# Reading side-chain swaps in a minibinder against translation initiation factor 6

The target is translation initiation factor 6 from the DPANN group.

Target sequence: MHILKTNFHNNSNVGLFGFATDTYCILPKNLPSTSIKQIQEALNVPIYQTTIHNTNLIGVFCVGNEEFLFVPELIQEDELETLKKIPNVKVLILPTNLTALGNNILINKKNCLVNPNLEEKAIIKLKKYGFKVKKLEIAESSTIGSCAIITNKGCLVHRDADNTKQIEAFFKVKTDIGTVNMGTPYIKSGIIANFNGFITGKDTSGPEIQRIDETLGFL

Starting binder: MHEFDFENEEEYLAILRLLRRVMEDALAGMAADPRARRTVEDSFEANRRLIESNYRRQVAERA

Predicted structure:
Amino acid sequence: MHILKTNFHNNSNVGLFGFATDTYCILPKNLPSTSIKQIQEALNVPIYQTTIHNTNLIGVFCVGNEEFLFVPELIQEDELETLKKIPNVKVLILPTNLTALGNNILINKKNCLVNPNLEEKAIIKLKKYGFKVKKLEIAESSTIGSCAIITNKGCLVHRDADNTKQIEAFFKVKTDIGTVNMGTPYIKSGIIANFNGFITGKDTSGPEIQRIDETLGFL
Amino acid sequence: MHEFDFENEEEYLAILRLLRRVMEDALAGMAADPRARRTVEDSFEANRRLIESNYRRQVAERA
């Protein structure tokens, strides 16, 4: 089944704790083995378990695609060693004061939308690795990554976004608005997704799940 | 597992200041979401407690 409705340690903001692409998933160390098996069934990719700066906030700190995984400068050596075991992905430190990379950067393939305040040195590094970079806000929020979840099939964004057509044109995937966890507009906090399926918190309602399912192209 | 080694109190305090700055950046992405903010705050509080416990142990071992 491609949908998993679950909490991590009684917390419905599951997207803060995980990150997935079409080839791998990163989760915290302290999840029950039954939860790991259910997540594997929904996302159908290998799972790597670590912390970032001794936190479980994987989704807050990590952003990337199937070829590149960007991590903050504050990552610990053992955490980096774990991530380097992921095959066929280059793990890169992105130097920025906006250390919550997942909240500040939205990536699909070689296209990046970034917080307008991202330092030029970080933008230069993204461009060096072949990314097309554009500064943009969603719903008047500079933390553009917090406002969205994107896969190769679609992009779900903050309910108050007025620029879905611009985002759709930039990423070339269906883009629509929604909520998670009974009305929360910060989409990333409530979802871990790839092209096989998605994980969402137990507070996410049936209508919200239907919107995620339609937008990310599973219907 | 990562443990912090501290030469002195100044290093300990510098790490706590770094942790606070990182937490504030993470919180900026969820300013209007009380549950998400609490999630981030709890995660950083757990990290802070680990750092403090490691520091207290190291100070005690030097005495």

Every structure and every effect of a swap described here is predicted by computer, not measured.

## 1. A36I

For A36I, the computed result is tighter binding than the starting design. On the binder's second helix, A36 only grazes target N13 and L16, whereas isoleucine rests against target Y186 and S189. Binder M30 also settles against target S146 and Y186, and binder T39 gains a hydrogen bond to target N13, although the binder's G29 backbone loses its bond to S146. The larger nonpolar side chain probably fills space that alanine leaves empty. This variant becomes the incumbent.

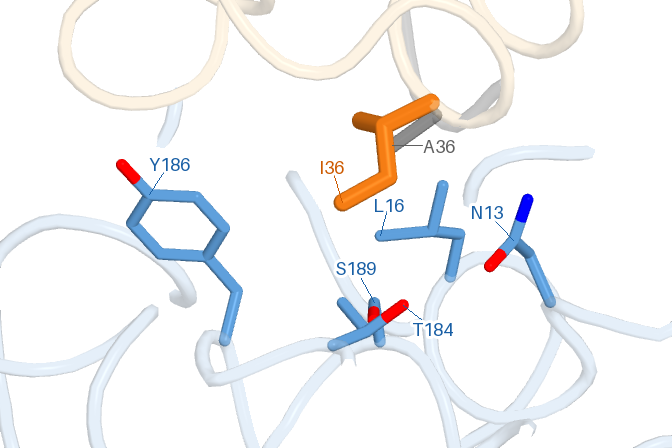
A36I near target N13, L16, Y186 and S189, with the old side chain in gray, the new one in orange and target residues in blue. Here and below, any dashes link polar atoms that lie close in one sampled model; the text counts only contacts that most of the models share.

## 2. A26E and I36K

The variant with A26E and I36K, set against the incumbent, is predicted to be a far weaker binder. In the incumbent, first-helix A26 hydrogen-bonds through its backbone to target N103, and I36 lies against target Y186 and S189. The variant cannot be placed reliably, so its contacts are unknown. Burying long, charged side chains is plausibly costly, but neither swap can be blamed alone. Both are dropped.

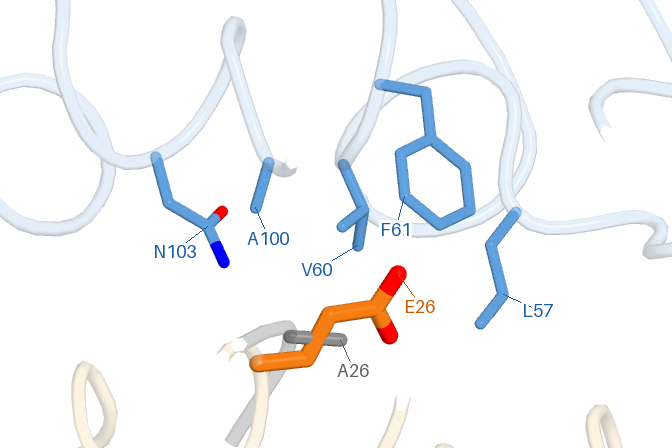
A26E, laid onto the earlier design's pose, with target L57, V60, F61, A100 and N103.

## 3. H2K

The prediction classes H2K as roughly affinity-neutral. In the binder's opening loop, histidine leans on target Q76, while lysine instead forms a salt bridge with target E77. Elsewhere, binder D33 loses its packing against target Y186. These changes may offset each other, or the salt bridge may add little because water competes for both charges. The incumbent keeps H2.

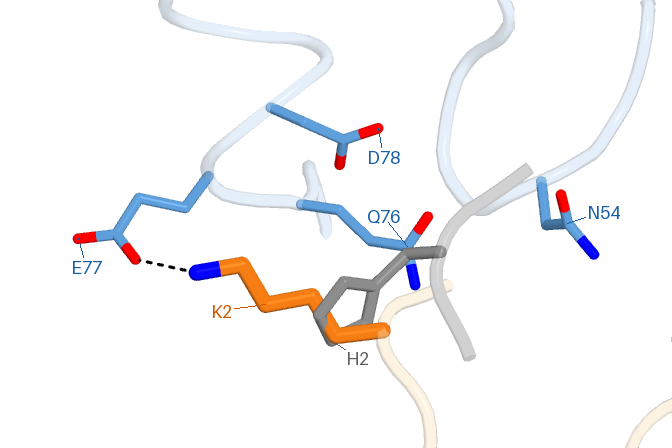
H2K beside target N54, Q76, E77 and D78.

## 4. F44E

F44E leaves the design a weaker binder in the prediction. From the second helix, the phenylalanine ring covers target T55, L57 and F61, whereas glutamate finds no lasting partner. A carboxylate is probably a poor match for this largely nonpolar patch. New contacts from binder M23 to target T55 and from the binder's R35 backbone to target N13 do not make up the loss, and F44 stays.

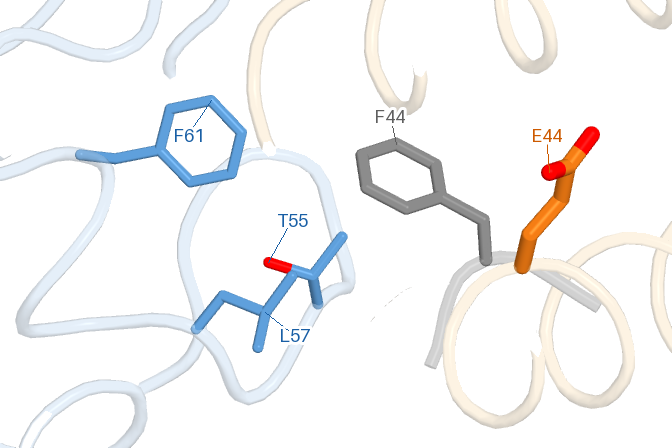
F44E with target T55, L57 and F61.

## 5. M1S and T39K

Swapping in M1S and T39K is expected to weaken binding greatly. At the binder's tip, M1 only brushes target K29 and N54. Second-helix T39 is much more involved, hydrogen-bonding to target N11 and N13 and nestling against N11, L16 and F17. No dependable bound arrangement emerges for the variant. Putting a long, charged lysine in threonine's niche seems the likelier cause, though the pairing prevents a firm assignment. Neither swap is kept.

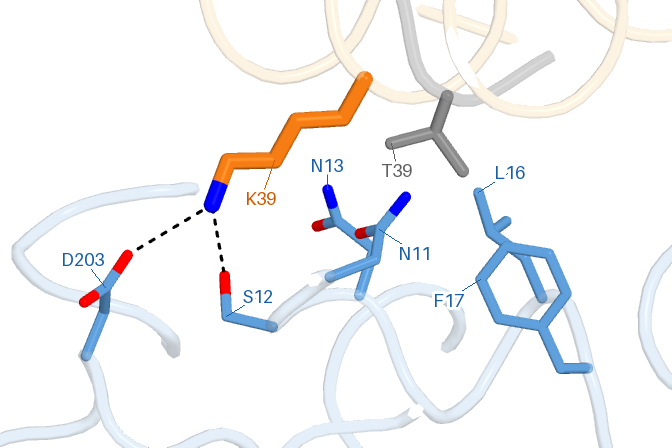
T39K among target N11, N13, L16, F17 and D203.

## 6. V22G

Weaker binding is computed for V22G. Valine on the first helix fits against target H53, F61 and L74, while glycine merely skims target F61, L74 and T99. Removing the side chain probably sacrifices hydrophobic burial, and glycine may also loosen the helix. Binder F4 picks up contact with target Q76, but this is not enough, and the incumbent stands.

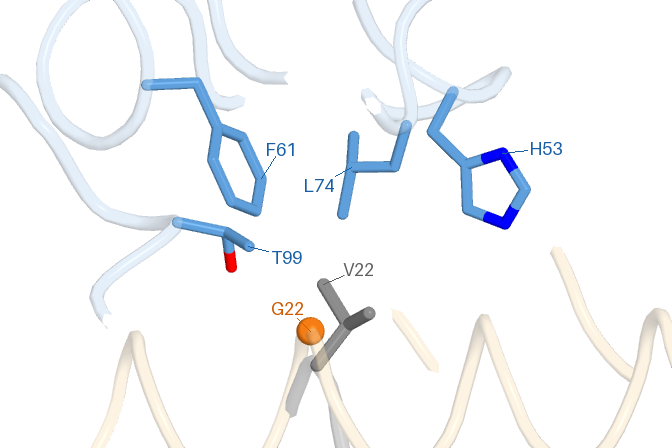
V22G with target H53, F61, L74 and T99.

## 7. L19N

Set against the incumbent, the L19N variant is a stronger binder by prediction. Leucine and asparagine at this first-helix position both make only marginal contact with target H53, so the contacts do not explain the gain. L19N joins A36I in the new incumbent.

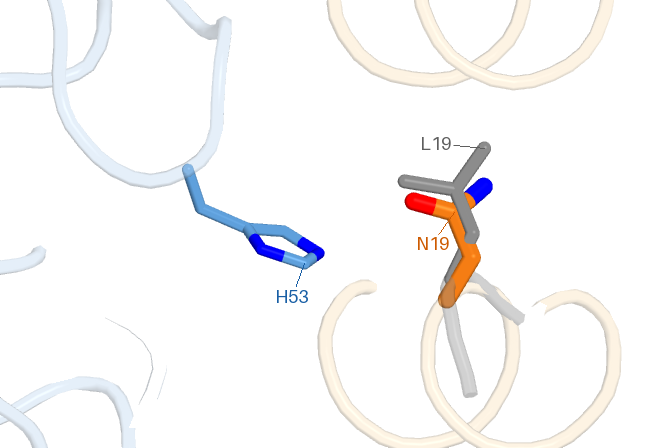
L19N next to target H53.

## 8. A26M and F44T

Together, A26M and F44T are classed as strongly reducing predicted affinity. The incumbent's A26 backbone bonds to target N103, and its F44 ring sits on target T55, L57 and F61. The variant has no trustworthy placement to compare with this. Methionine may crowd the first site while threonine underfills the second, but their effects cannot be separated. The incumbent is unchanged.

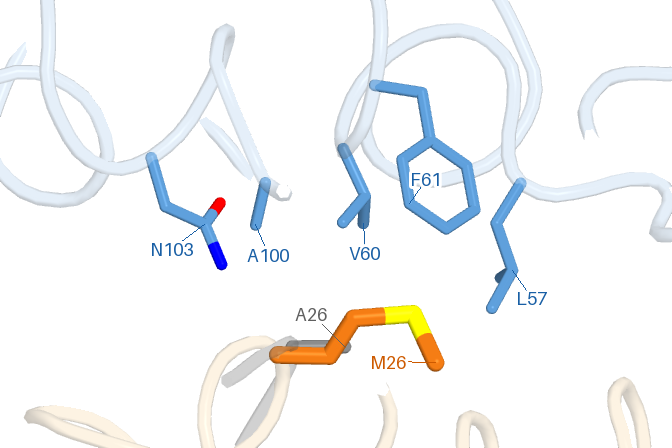
A26M among target L57, V60, F61, A100 and N103.

## 9. A26R and V40T

A26R with V40T leaves the design a far weaker binder, as modelled. Arginine replaces the small alanine whose backbone reaches target N103, and threonine adds a hydroxyl where second-helix V40 lightly touches target L16 and L57. Again the binder's position on the target is uncertain. A recurring problem with enlarging A26 would fit, although V40T could contribute. Both swaps are discarded.

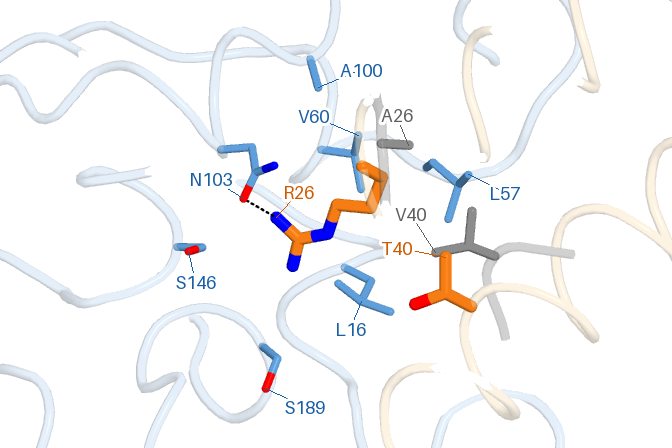
A26R and V40T with target L16, L57, V60, A100 and N103.

## 10. A26T and G29V

Swapping in A26T and G29V is predicted to give a much weaker binder. T26 keeps the backbone bond to target N103 and adds packing against target V60. In the loop between the binder's helices, V29 presses on target Y186 in place of glycine's backbone hydrogen bond to it, and binder D33 gains a bond to target T184.

Added contacts are no guarantee of a better fit. Both new side chains branch close to the backbone, which could strain the helix or the turn, though neither is tested alone. The incumbent keeps A26 and G29.

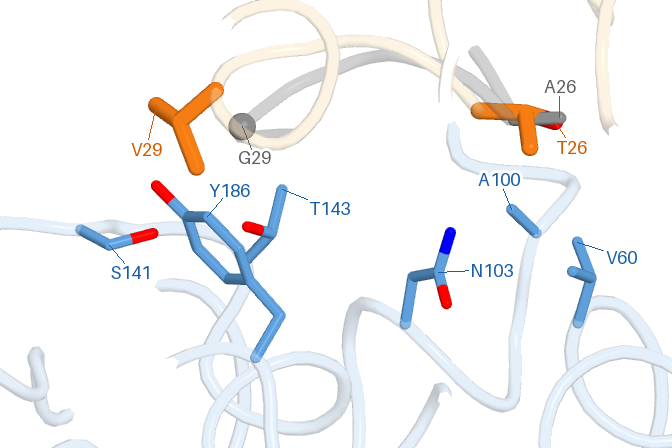
A26T and G29V with target V60, A100, N103, T143 and Y186.

## 11. V22I

Computed binding is essentially unaltered by V22I. The incumbent's valine contacts target F61 and L74, and isoleucine keeps these while also reaching target H53. Read alongside V22G, this suggests that the position needs a nonpolar side chain and that valine is already large enough. V22 stays.

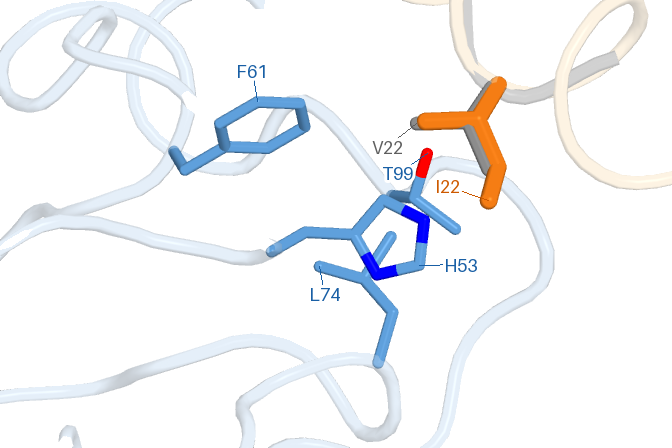
V22I beside target H53, F61, L74 and T99.

## 12. T39Y

Compared with the incumbent, the T39Y variant is predicted to be a weaker binder. Threonine hydrogen-bonds to target N11 and N13 and touches L16 and F17. Of these, tyrosine retains only F17, and it bonds to target N56 instead.

Other contacts shift too. Binder M30 leaves target S146 and Y186 for L16, the binder's G29 backbone switches from target Y186 to S146, and binder D25 gains a bond to the backbone of target T99. The site seems to suit a compact polar residue, which also fits the variant containing T39K. The swap is rejected.

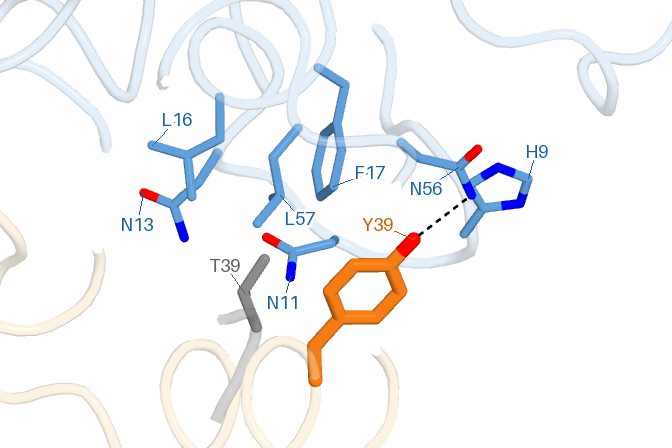
T39Y among target N11, N13, L16, F17 and N56.

## 13. S43W

The prediction classes S43W as sharply affinity-reducing. Serine on the second helix sits against target L57, and tryptophan spreads across target F17, N56 and L57. Binder H2 and N47 also gain contacts with target N54. The contacts alone do not account for so large a drop, but the bulky ring may keep the helix from seating well. S43 is retained.

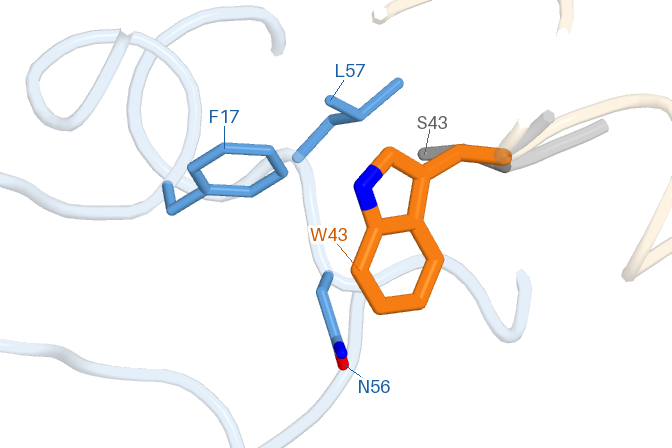
S43W with target F17, N56 and L57.

## 14. N47V

N47V leaves the design with stronger predicted binding. On the second helix, asparagine hydrogen-bonds to the backbone of target H53, whereas valine lies against target H53 and N54. Elsewhere, binder D25 gains packing against target L98 and hydrogen bonds to the backbone of target T99 and A100.

An amide must shed water to bond across an interface, so a snug nonpolar group may be the better bargain here, and it may help the binder settle around D25. N47V is carried forward with A36I and L19N.

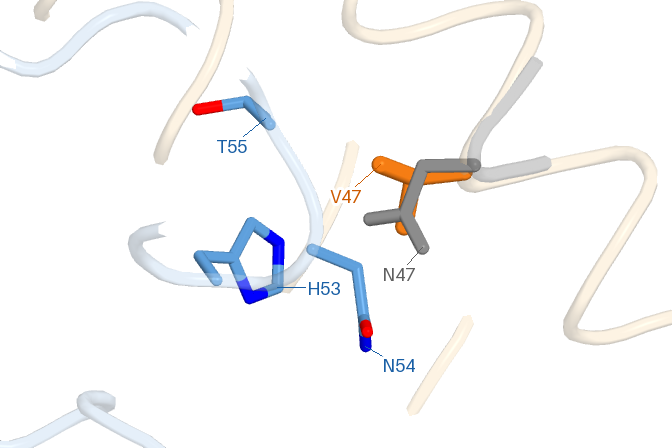
N47V beside target H53, N54 and T55.

## 15. F4Y and I15M

Swapping in F4Y and I15M is expected to make a stronger binder. In the opening loop, F4 only skirts target N54 and Q76, while tyrosine, with its added hydroxyl, hydrogen-bonds to N54. The backbone of binder H2 now bonds to that residue as well. First-helix position 15 has no persistent target contact as either isoleucine or methionine. The new contacts lie near Y4, but an indirect effect of M15 cannot be excluded, so the credit belongs to the pair. Both enter the incumbent.

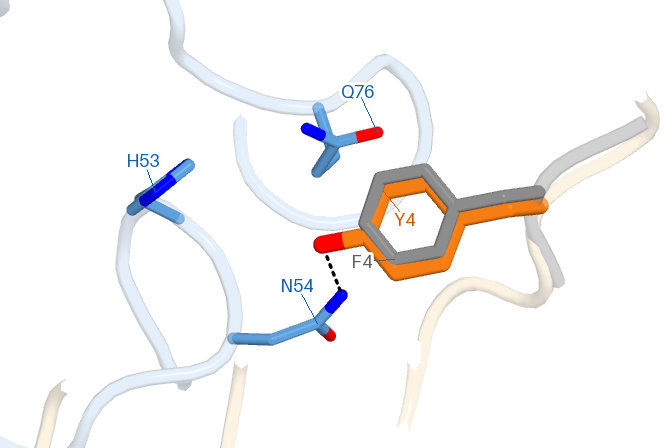
F4Y with target H53, N54 and Q76.

## 16. M30L

For M30L, computed binding is about the same as the incumbent's. In the connecting loop, methionine and leucine both rest on target S146 and Y186, suggesting that either nonpolar side chain can cover this surface. The incumbent keeps M30.

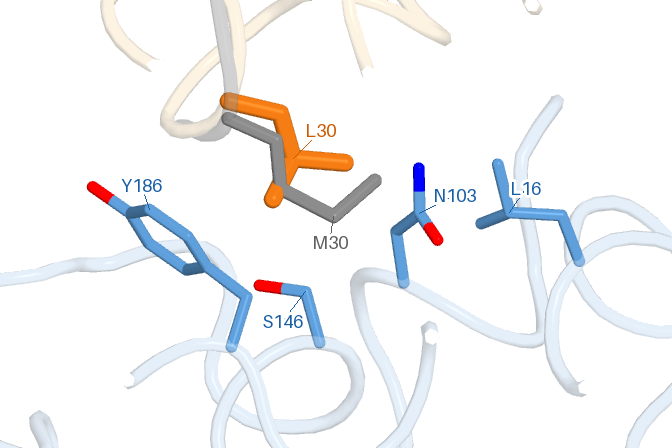
M30L near target L16, N103, S146 and Y186.

## The resulting design

The best design overall is variant 15, which carries F4Y, I15M, L19N, A36I and N47V. It is predicted to bind far better than the start, and its interface is modelled with confidence.

Final binder: MHEYDFENEEEYLAMLRLNRRVMEDALAGMAADPRIRRTVEDSFEAVRRLIESNYRRQVAERA

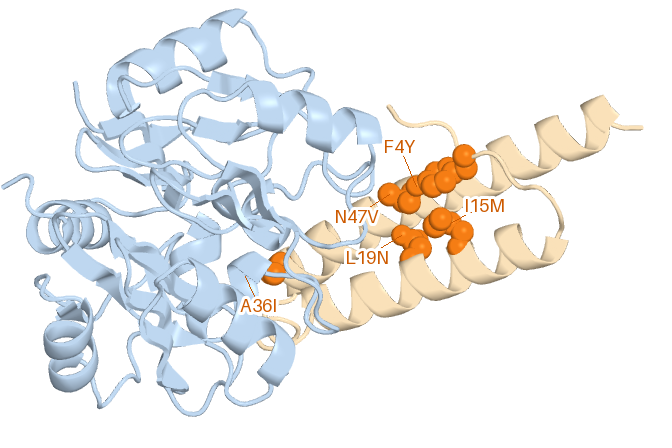
The whole final complex, with the target in pale blue, the binder in pale orange and side chains that differ from the start as orange spheres.

## What this target wants from a binder

The predictions favor well-fitted nonpolar side chains along both helices. Valine or isoleucine at binder position 22 covers target F61 and L74, and phenylalanine at 44 covers target L57 and F61. Isoleucine at 36 meets target Y186 and S189, while valine at 47 meets target H53 and N54. In the connecting loop, methionine and leucine serve about equally at position 30.

Polar contacts complete the modelled interface. Binder T39 hydrogen-bonds to target N11, and binder D25 to the backbone of target T99 and A100. Binder R35 forms a salt bridge with target D203, although neither D25 nor R35 is varied here. The predictions also favor asparagine at 19, which bonds to target H53 in the final model, and tyrosine at 4, which bonds to target N54 but is tested only together with binder M15.

They disfavor removing the side chain at binder position 22, putting glutamate at 44, or placing a large aromatic ring at 39 or 43. Keeping binder A26 and G29 small is also prudent, since every variant that enlarges either fares far worse, though always with a second swap present. Overall, the predictions favor covering the target's nonpolar patches while keeping side chains compact where the binder already lies close.